# Varying a minibinder against a DksA/TraR zinc finger protein

The surface covered by this binder was mostly helical and rich in charged side chains. It belonged to a DksA/TraR C4-type zinc finger domain-containing protein from Myxococcaceae, and it mixed arginines and glutamates with nonpolar patches of alanine, valine and leucine. The binder was a 72-residue helical miniprotein.

Target sequence: MSPFRSPLRAHDPMTSQARQMLQRRRDTLRLLLLHAPAPGALPVRQEREELDEVEAALARIEAGRFGTCEHCGGAVGRQRLRAVPEARHCLGCAAERRAALSVP

Starting binder sequence: MSFSERDREHLGILLEWLEMILRMSEDPEFARRLLEAFAENPRRFLDAFKEYGDALDPEDFKRYIRRNFLPD

In silico complex, binder last:
């Protein structure tokens, strides 16, 4: 097995597409939150949480860690990153975490 | 609307995922918007699921759908 498994390089086309998508989403969320009726007037918690995740993903791209699972260090998967570039975990680790939260 | 046999298989699984997503939602407006969007164009949801369903779990698929099909 290769000791180096994707993180995608910053100049890789997948990484460039992800950065562009994340930047557009960041800008949209910033405008939405800026135009909220007043700070704290309405709950915009989902949008603030998404903005935090989007900004964290952009930071991962700049640090060269895009595409690296934060739990196991393996590849997050190209198709997964294309759909949800802010994903932090590979599918297997995400599934394990979801199962652990669902057990009563 | 015409669906192939493989489309029908994927549609069955997609409907299970949408049901799960609706049950996870605490927001009735989200549920209403999702159901309306699906009713208007089920093919669009099916095509997205066929492209990404094996790469996402239901929670990620919910985020993808909210972002791309239910924009703010």
């Amino acid at each position: 097995m290769s000791p180096f498994r994707s993180p995608l390089r910053a100049h890789d086309p997948m990484t460039s597409q992800a950065r562009q998508m994340l930047q557009r989403r960041r800008d949209t969320l910033r405008l939405l939150l800026l135009h909220a009726p007043a700070p704290g007037a309405l709950p915009v918690r989902q949008e603030r949480e998404e903005l935090d995740e989007v900004e964290a993903a952009l930071a991962r791209i700049e640090a060269g860690r895009f595409g690296t699972c934060e739990h196991c260090g393996g590849a997050v998967g190209r198709q997964r990153l294309r759909a949800v570039p802010e994903a932090r975990h590979c599918l297997g680790c995400a599934a394990e975490r979801r199962a652990a939260l669902s057990v009563p | 609307m015409s669906f192939s046999e493989r489309d029908r298989e994927h549609l069955g699984i997609l409907l299970e995922w949408l049901e799960m997503i609706l049950r996870m939602s605490e927001d009735p407006e989200f549920a209403r918007r999702l159901l309306e969007a699906f009713a208007e164009n089920p093919r669009r949801f099916l095509d997205a699921f066929k492209e990404y369903g094996d790469a996402l779990d239901p929670e990620d698929f919910k985020r993808y759908i909210r972002r791309n099909f239910l924009p703010d």

Every effect on binding described here comes from a calculation on computed structures, and none was measured at the bench.

In the starting model, binder residues E51, Y52 and A55 of helix 3, together with loop residue L56, lay along the target stretch from Q79 to V84. On binder helix 4, D60 paired with target R80, and R67 with target E50 and E86. Each variant carried one binder mutation and was compared with the current lead, the best design up to that point.

## The end of helix 3

D54Y was predicted to be neutral. Aspartate had only grazed target L91, and the larger tyrosine did no more. Elsewhere, binder D57 stopped packing against target R98 and binder D72 lost its salt bridge to target R25, with no evident net cost. The starting design remained the current lead.

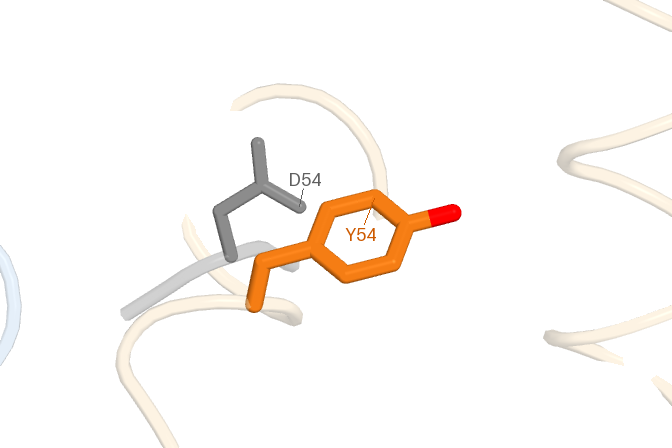
D54Y, with the old side chain in gray and the new one in orange; target residues are blue in the close-ups, but none is near enough to appear here. Throughout, dashed lines are the polar contacts of just the one model drawn; the text goes by what most predictions agree on, which may be fewer bonds.

With D54P, the modelled interface improved greatly. Proline also just brushed target L91, while binder L56 lost its packing against target V84 and binder D72 its salt bridge to target R25, so the contacts did not explain the gain. Proline restricts the backbone and may have favored a useful turn at the end of helix 3. This variant became the current lead, and D54P was carried forward.

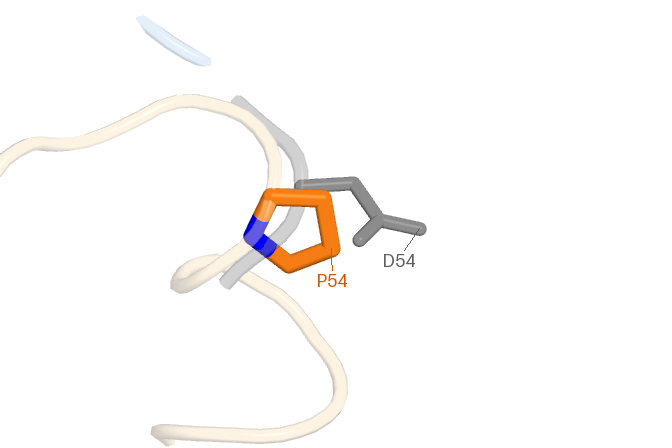
D54P, with no target residue close enough to be drawn.

Y52W was predicted to destabilize the complex. Tryptophan rested against the same target residues as tyrosine had: Q79, R82 and A83. The larger ring system gained no new partner and perhaps fitted this patch less comfortably.

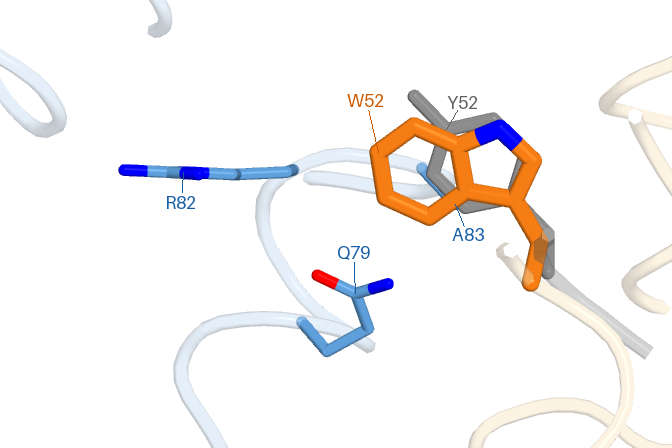
Y52W beside target Q79, R82 and A83.

Y52H made the modelled interaction much weaker. Histidine kept the contact with target A83 but lost Q79 and R82, suggesting that a smaller, more polar ring could not cover the patch. New packing of binder L56 on target V84, and of binder R63 on target E53, did not compensate.

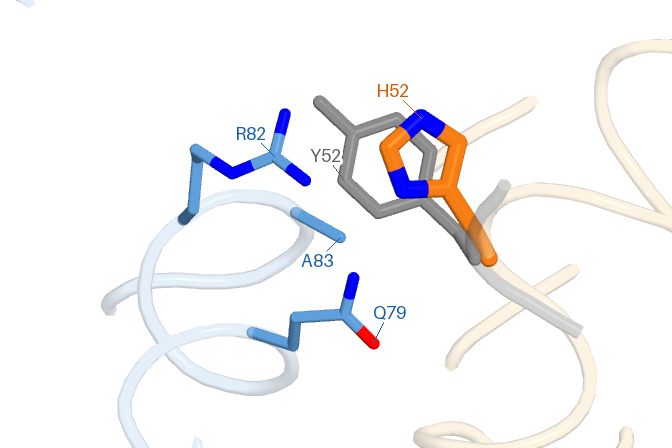
Y52H with target Q79, R82 and A83.

## Along helices 3 and 4

The charge reversal R63E, in helix 4, was predicted to be strongly deleterious. Arginine had lain against target E86 and formed a salt bridge with it, whereas the variant could not be placed reliably on the target. Glutamate probably replaced that attraction with repulsion, although its contacts remained unknown.

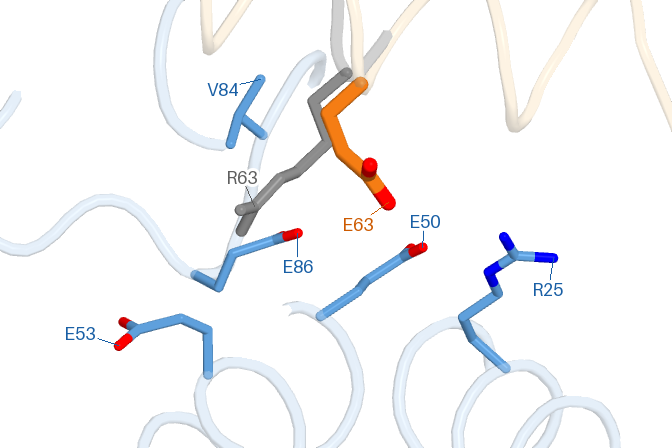
R63E laid onto the earlier design's pose, with target R25, E50, E53, V84 and E86.

Back in helix 3, Y52F left the modelled interface about as favorable as before. Phenylalanine preserved the packing against target Q79, R82 and A83, so the tyrosine hydroxyl appeared dispensable. Taken with tryptophan and histidine, this pointed to a preference for a single six-membered aromatic ring. The current lead kept Y52.

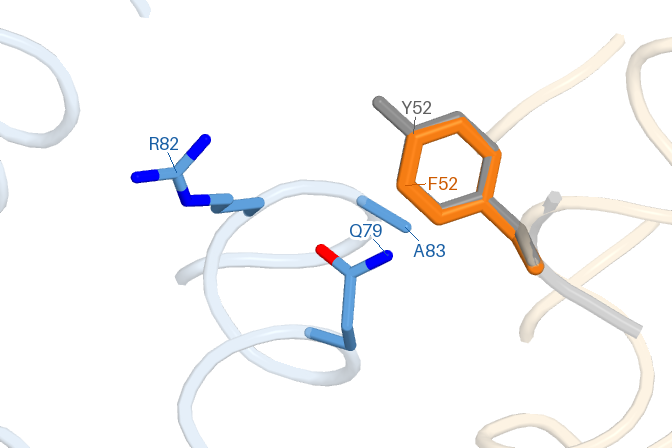
Y52F next to target Q79, R82 and A83.

The modelled interface deteriorated with E51S. Glutamate had been linked to target Q79 by a backbone hydrogen bond, but serine hardly reached that residue. A side-chain change can disturb even a bond involving the backbone, possibly by shifting the local helix geometry.

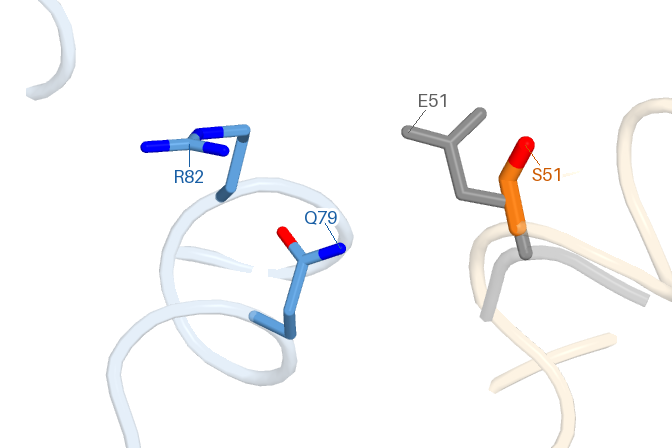
E51S with target Q79 and R82.

Y64L, in helix 4, was predicted to destabilize the complex severely. Both side chains packed against target A83, so no lost partner accounted for the result. A broad, flat ring may have covered the small alanine better than branched leucine did, or helped support the binder's own fold.

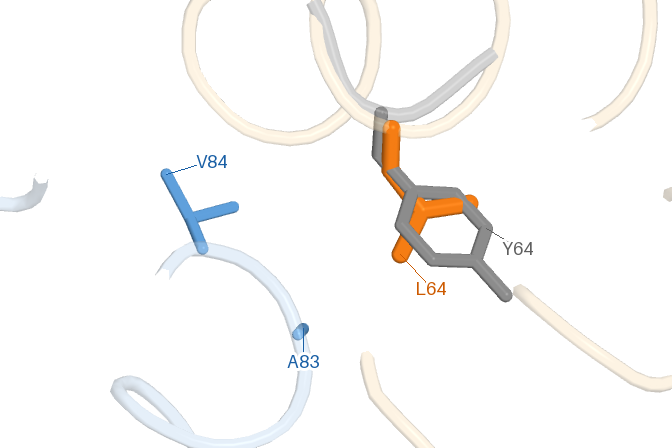
Y64L beside target A83 and V84.

With D60E, the modelled interaction became far weaker. The salt bridge to target R80 survived, and binder L56 even gained packing against target V84. One possible reading is that the extra methylene forced a poorer geometry on the ion pair. Keeping a charge does not guarantee keeping the fit.

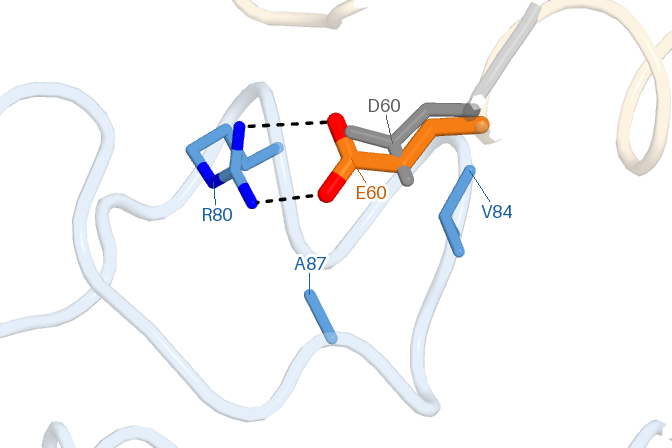
D60E with target R80, V84 and A87.

A55K was predicted to be highly deleterious. Alanine had nestled against target Q79 and R80, with a backbone hydrogen bond to the latter, and the lysine variant yielded no trustworthy bound arrangement. A long, positive side chain probably lacked room here and would also have faced a positive arginine.

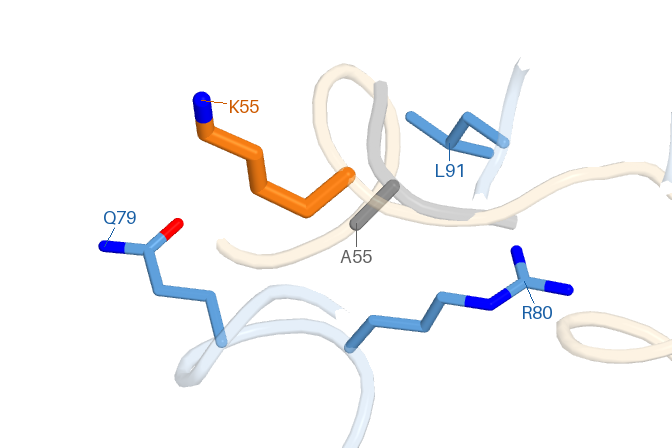
A55K with target Q79, R80 and L91.

E51D weakened the modelled interaction. Like serine, aspartate lost the backbone hydrogen bond to target Q79 and kept only a marginal contact with it. Negative charge alone was therefore insufficient, and glutamate's greater length or its stronger tendency to form a helix could explain both results.

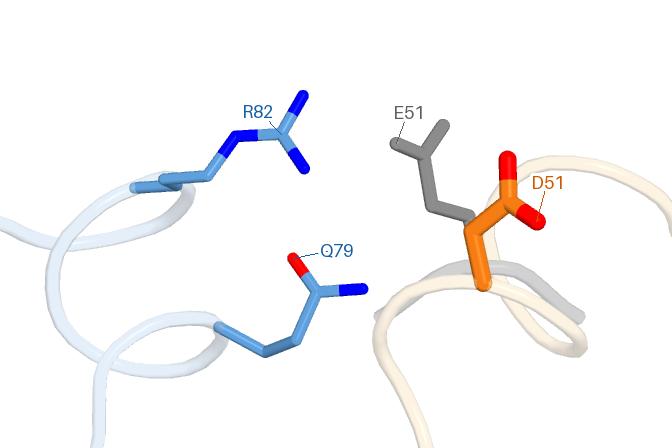
E51D near target Q79 and R82.

K62L was predicted to be deleterious. Lysine had only skimmed target Q46, and leucine made no persistent contact with the target. Binder R66, one helical turn away, also lost its salt bridge to target E47, so the cost may have been indirect.

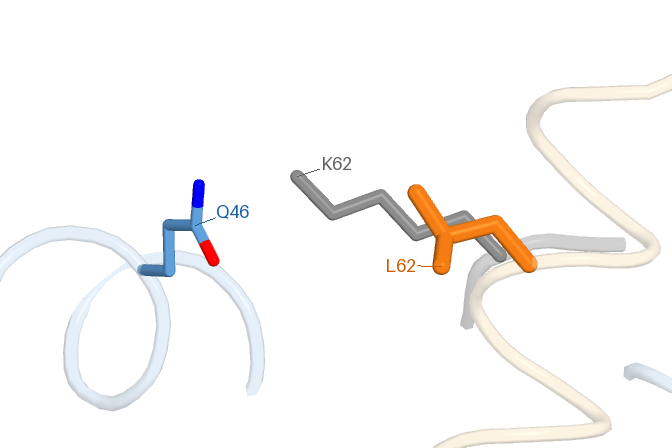
K62L with target Q46.

With P54F, the modelled interface deteriorated sharply. Phenylalanine scarcely met target L91, like every other residue tried there, and binder L56 regained its packing against target V84. Since neither aromatic residue nor aspartate matched proline, backbone shape remained a likelier explanation than direct contact.

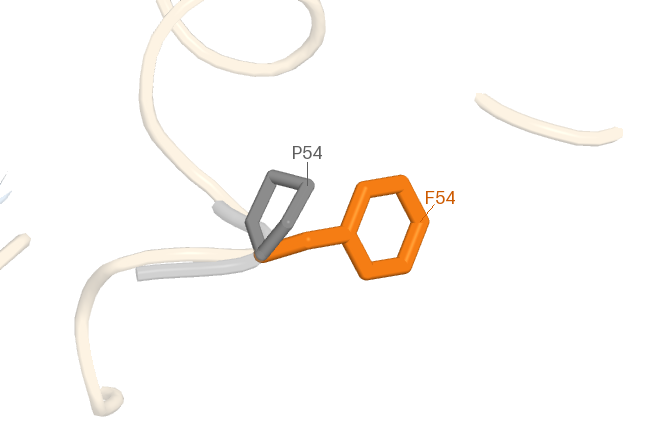
P54F, with no target residue near enough to be shown.

## The connecting loop and helix 4

L56W was predicted to destabilize the complex greatly. Leucine had sat against target R80 and A83, but with tryptophan the model settled on no dependable binding mode. The bulky indole probably could not fit where this loop approached the target.

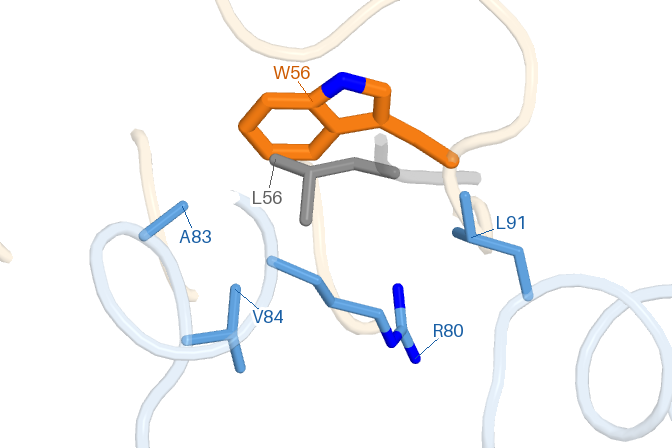
L56W with target R80, A83, V84 and L91.

The modelled interaction got weaker with R66Y. Arginine had provided a hydrogen bond to target Q46 and a salt bridge to target E47, whereas tyrosine offered only a hydrogen bond to E47. Binder R63 also lost its packing against target E86. A neutral, rigid ring seemed a poorer partner for this polar patch than a flexible, positive side chain.

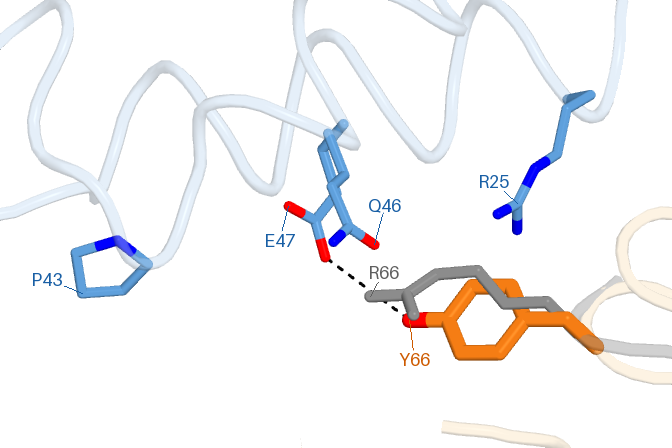
R66Y among target R25, P43, Q46 and E47.

The loop mutation D57T was predicted to be beneficial. It exchanged a salt bridge to target R98 for packing against target A94, a small nonpolar surface that plausibly suited threonine's methyl group. The gain came even though binder R63 lost its packing on target E86, binder R66 lost its salt bridge to target E47, and binder D72 came close to the like charge of that same glutamate. This variant became the current lead, carrying D54P+D57T forward.

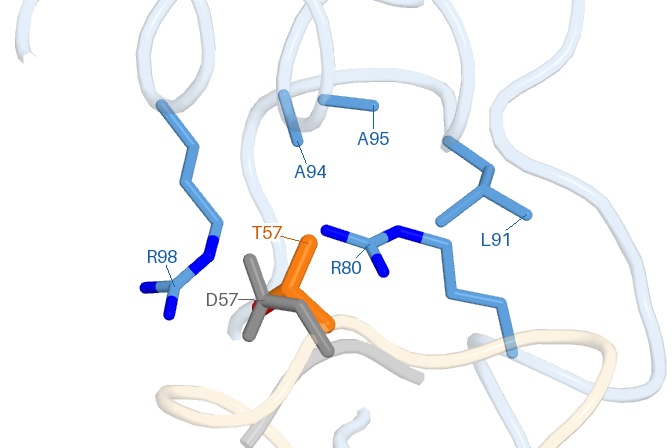
D57T with target R80, L91, A94, A95 and R98.

## Helix 1 and a nearby loop

With M20D, the modelled interface deteriorated. Methionine had made only glancing contact with target R98, while aspartate formed a salt bridge to it, so the contacts alone did not explain the decline. The new pair may have failed to repay the cost of stripping water from the charges, or of placing aspartate within a helix.

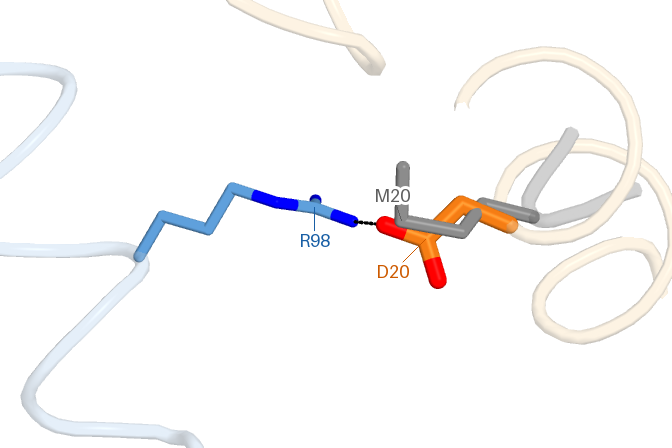
M20D beside target R98.

E26R was predicted to have essentially no effect. Glutamate had lightly touched target L42, and arginine found no lasting partner on the target. This loop position was probably too peripheral for its charge to matter, and the mutation was not kept.

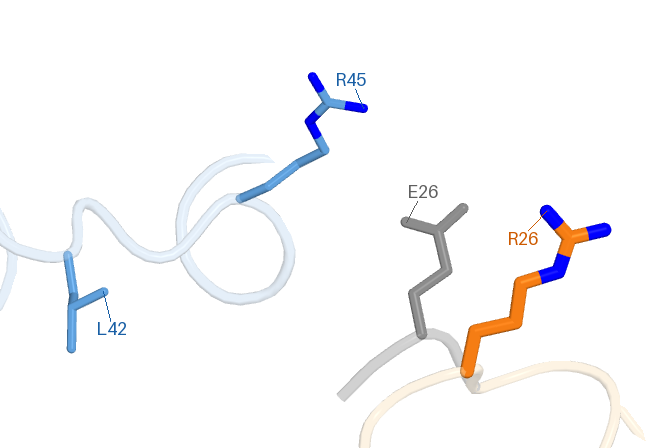
E26R with target L42 and R45.

## The whole interface

The best design overall was D54P+D57T. Its complex was predicted with confidence, and its modelled interaction was far stronger than that of the starting design.

Final binder sequence: MSFSERDREHLGILLEWLEMILRMSEDPEFARRLLEAFAENPRRFLDAFKEYGPALTPEDFKRYIRRNFLPD

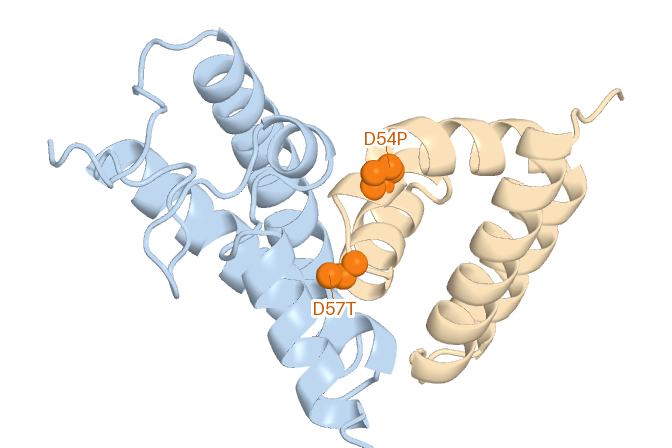
The final complex, with the target in pale blue, the binder in pale orange and the side chains changed by D54P+D57T as orange spheres.

The predictions favored a binder that fitted closely around target Q79, R80, R82 and A83. On the binder, that meant tyrosine or phenylalanine at 52, a small alanine at 55, leucine at 56 and tyrosine at 64. The two acids were not interchangeable: glutamate was preferred at 51, and aspartate at 60, opposite target R80. Proline was favored at 54, probably for its backbone shape, and threonine at 57, against target A94.

Around this center, the models favored complementary charges on helix 4. Binder R63 paired with target E53 and E86, and K62 and R66 were preferred to the uncharged replacements tried. Binder R67 paired with target E50 and E86, while binder P58 and E59 engaged target R98, although no variant tested these positions.

The predictions argued against bulky replacements at binder positions 55 and 56, tryptophan or histidine at 52, leucine at 64 and a negative charge at 63. They also cautioned against valuing a salt bridge for its own sake, since the modelled interface deteriorated when D20 gained one to target R98 and improved when T57 gave one up.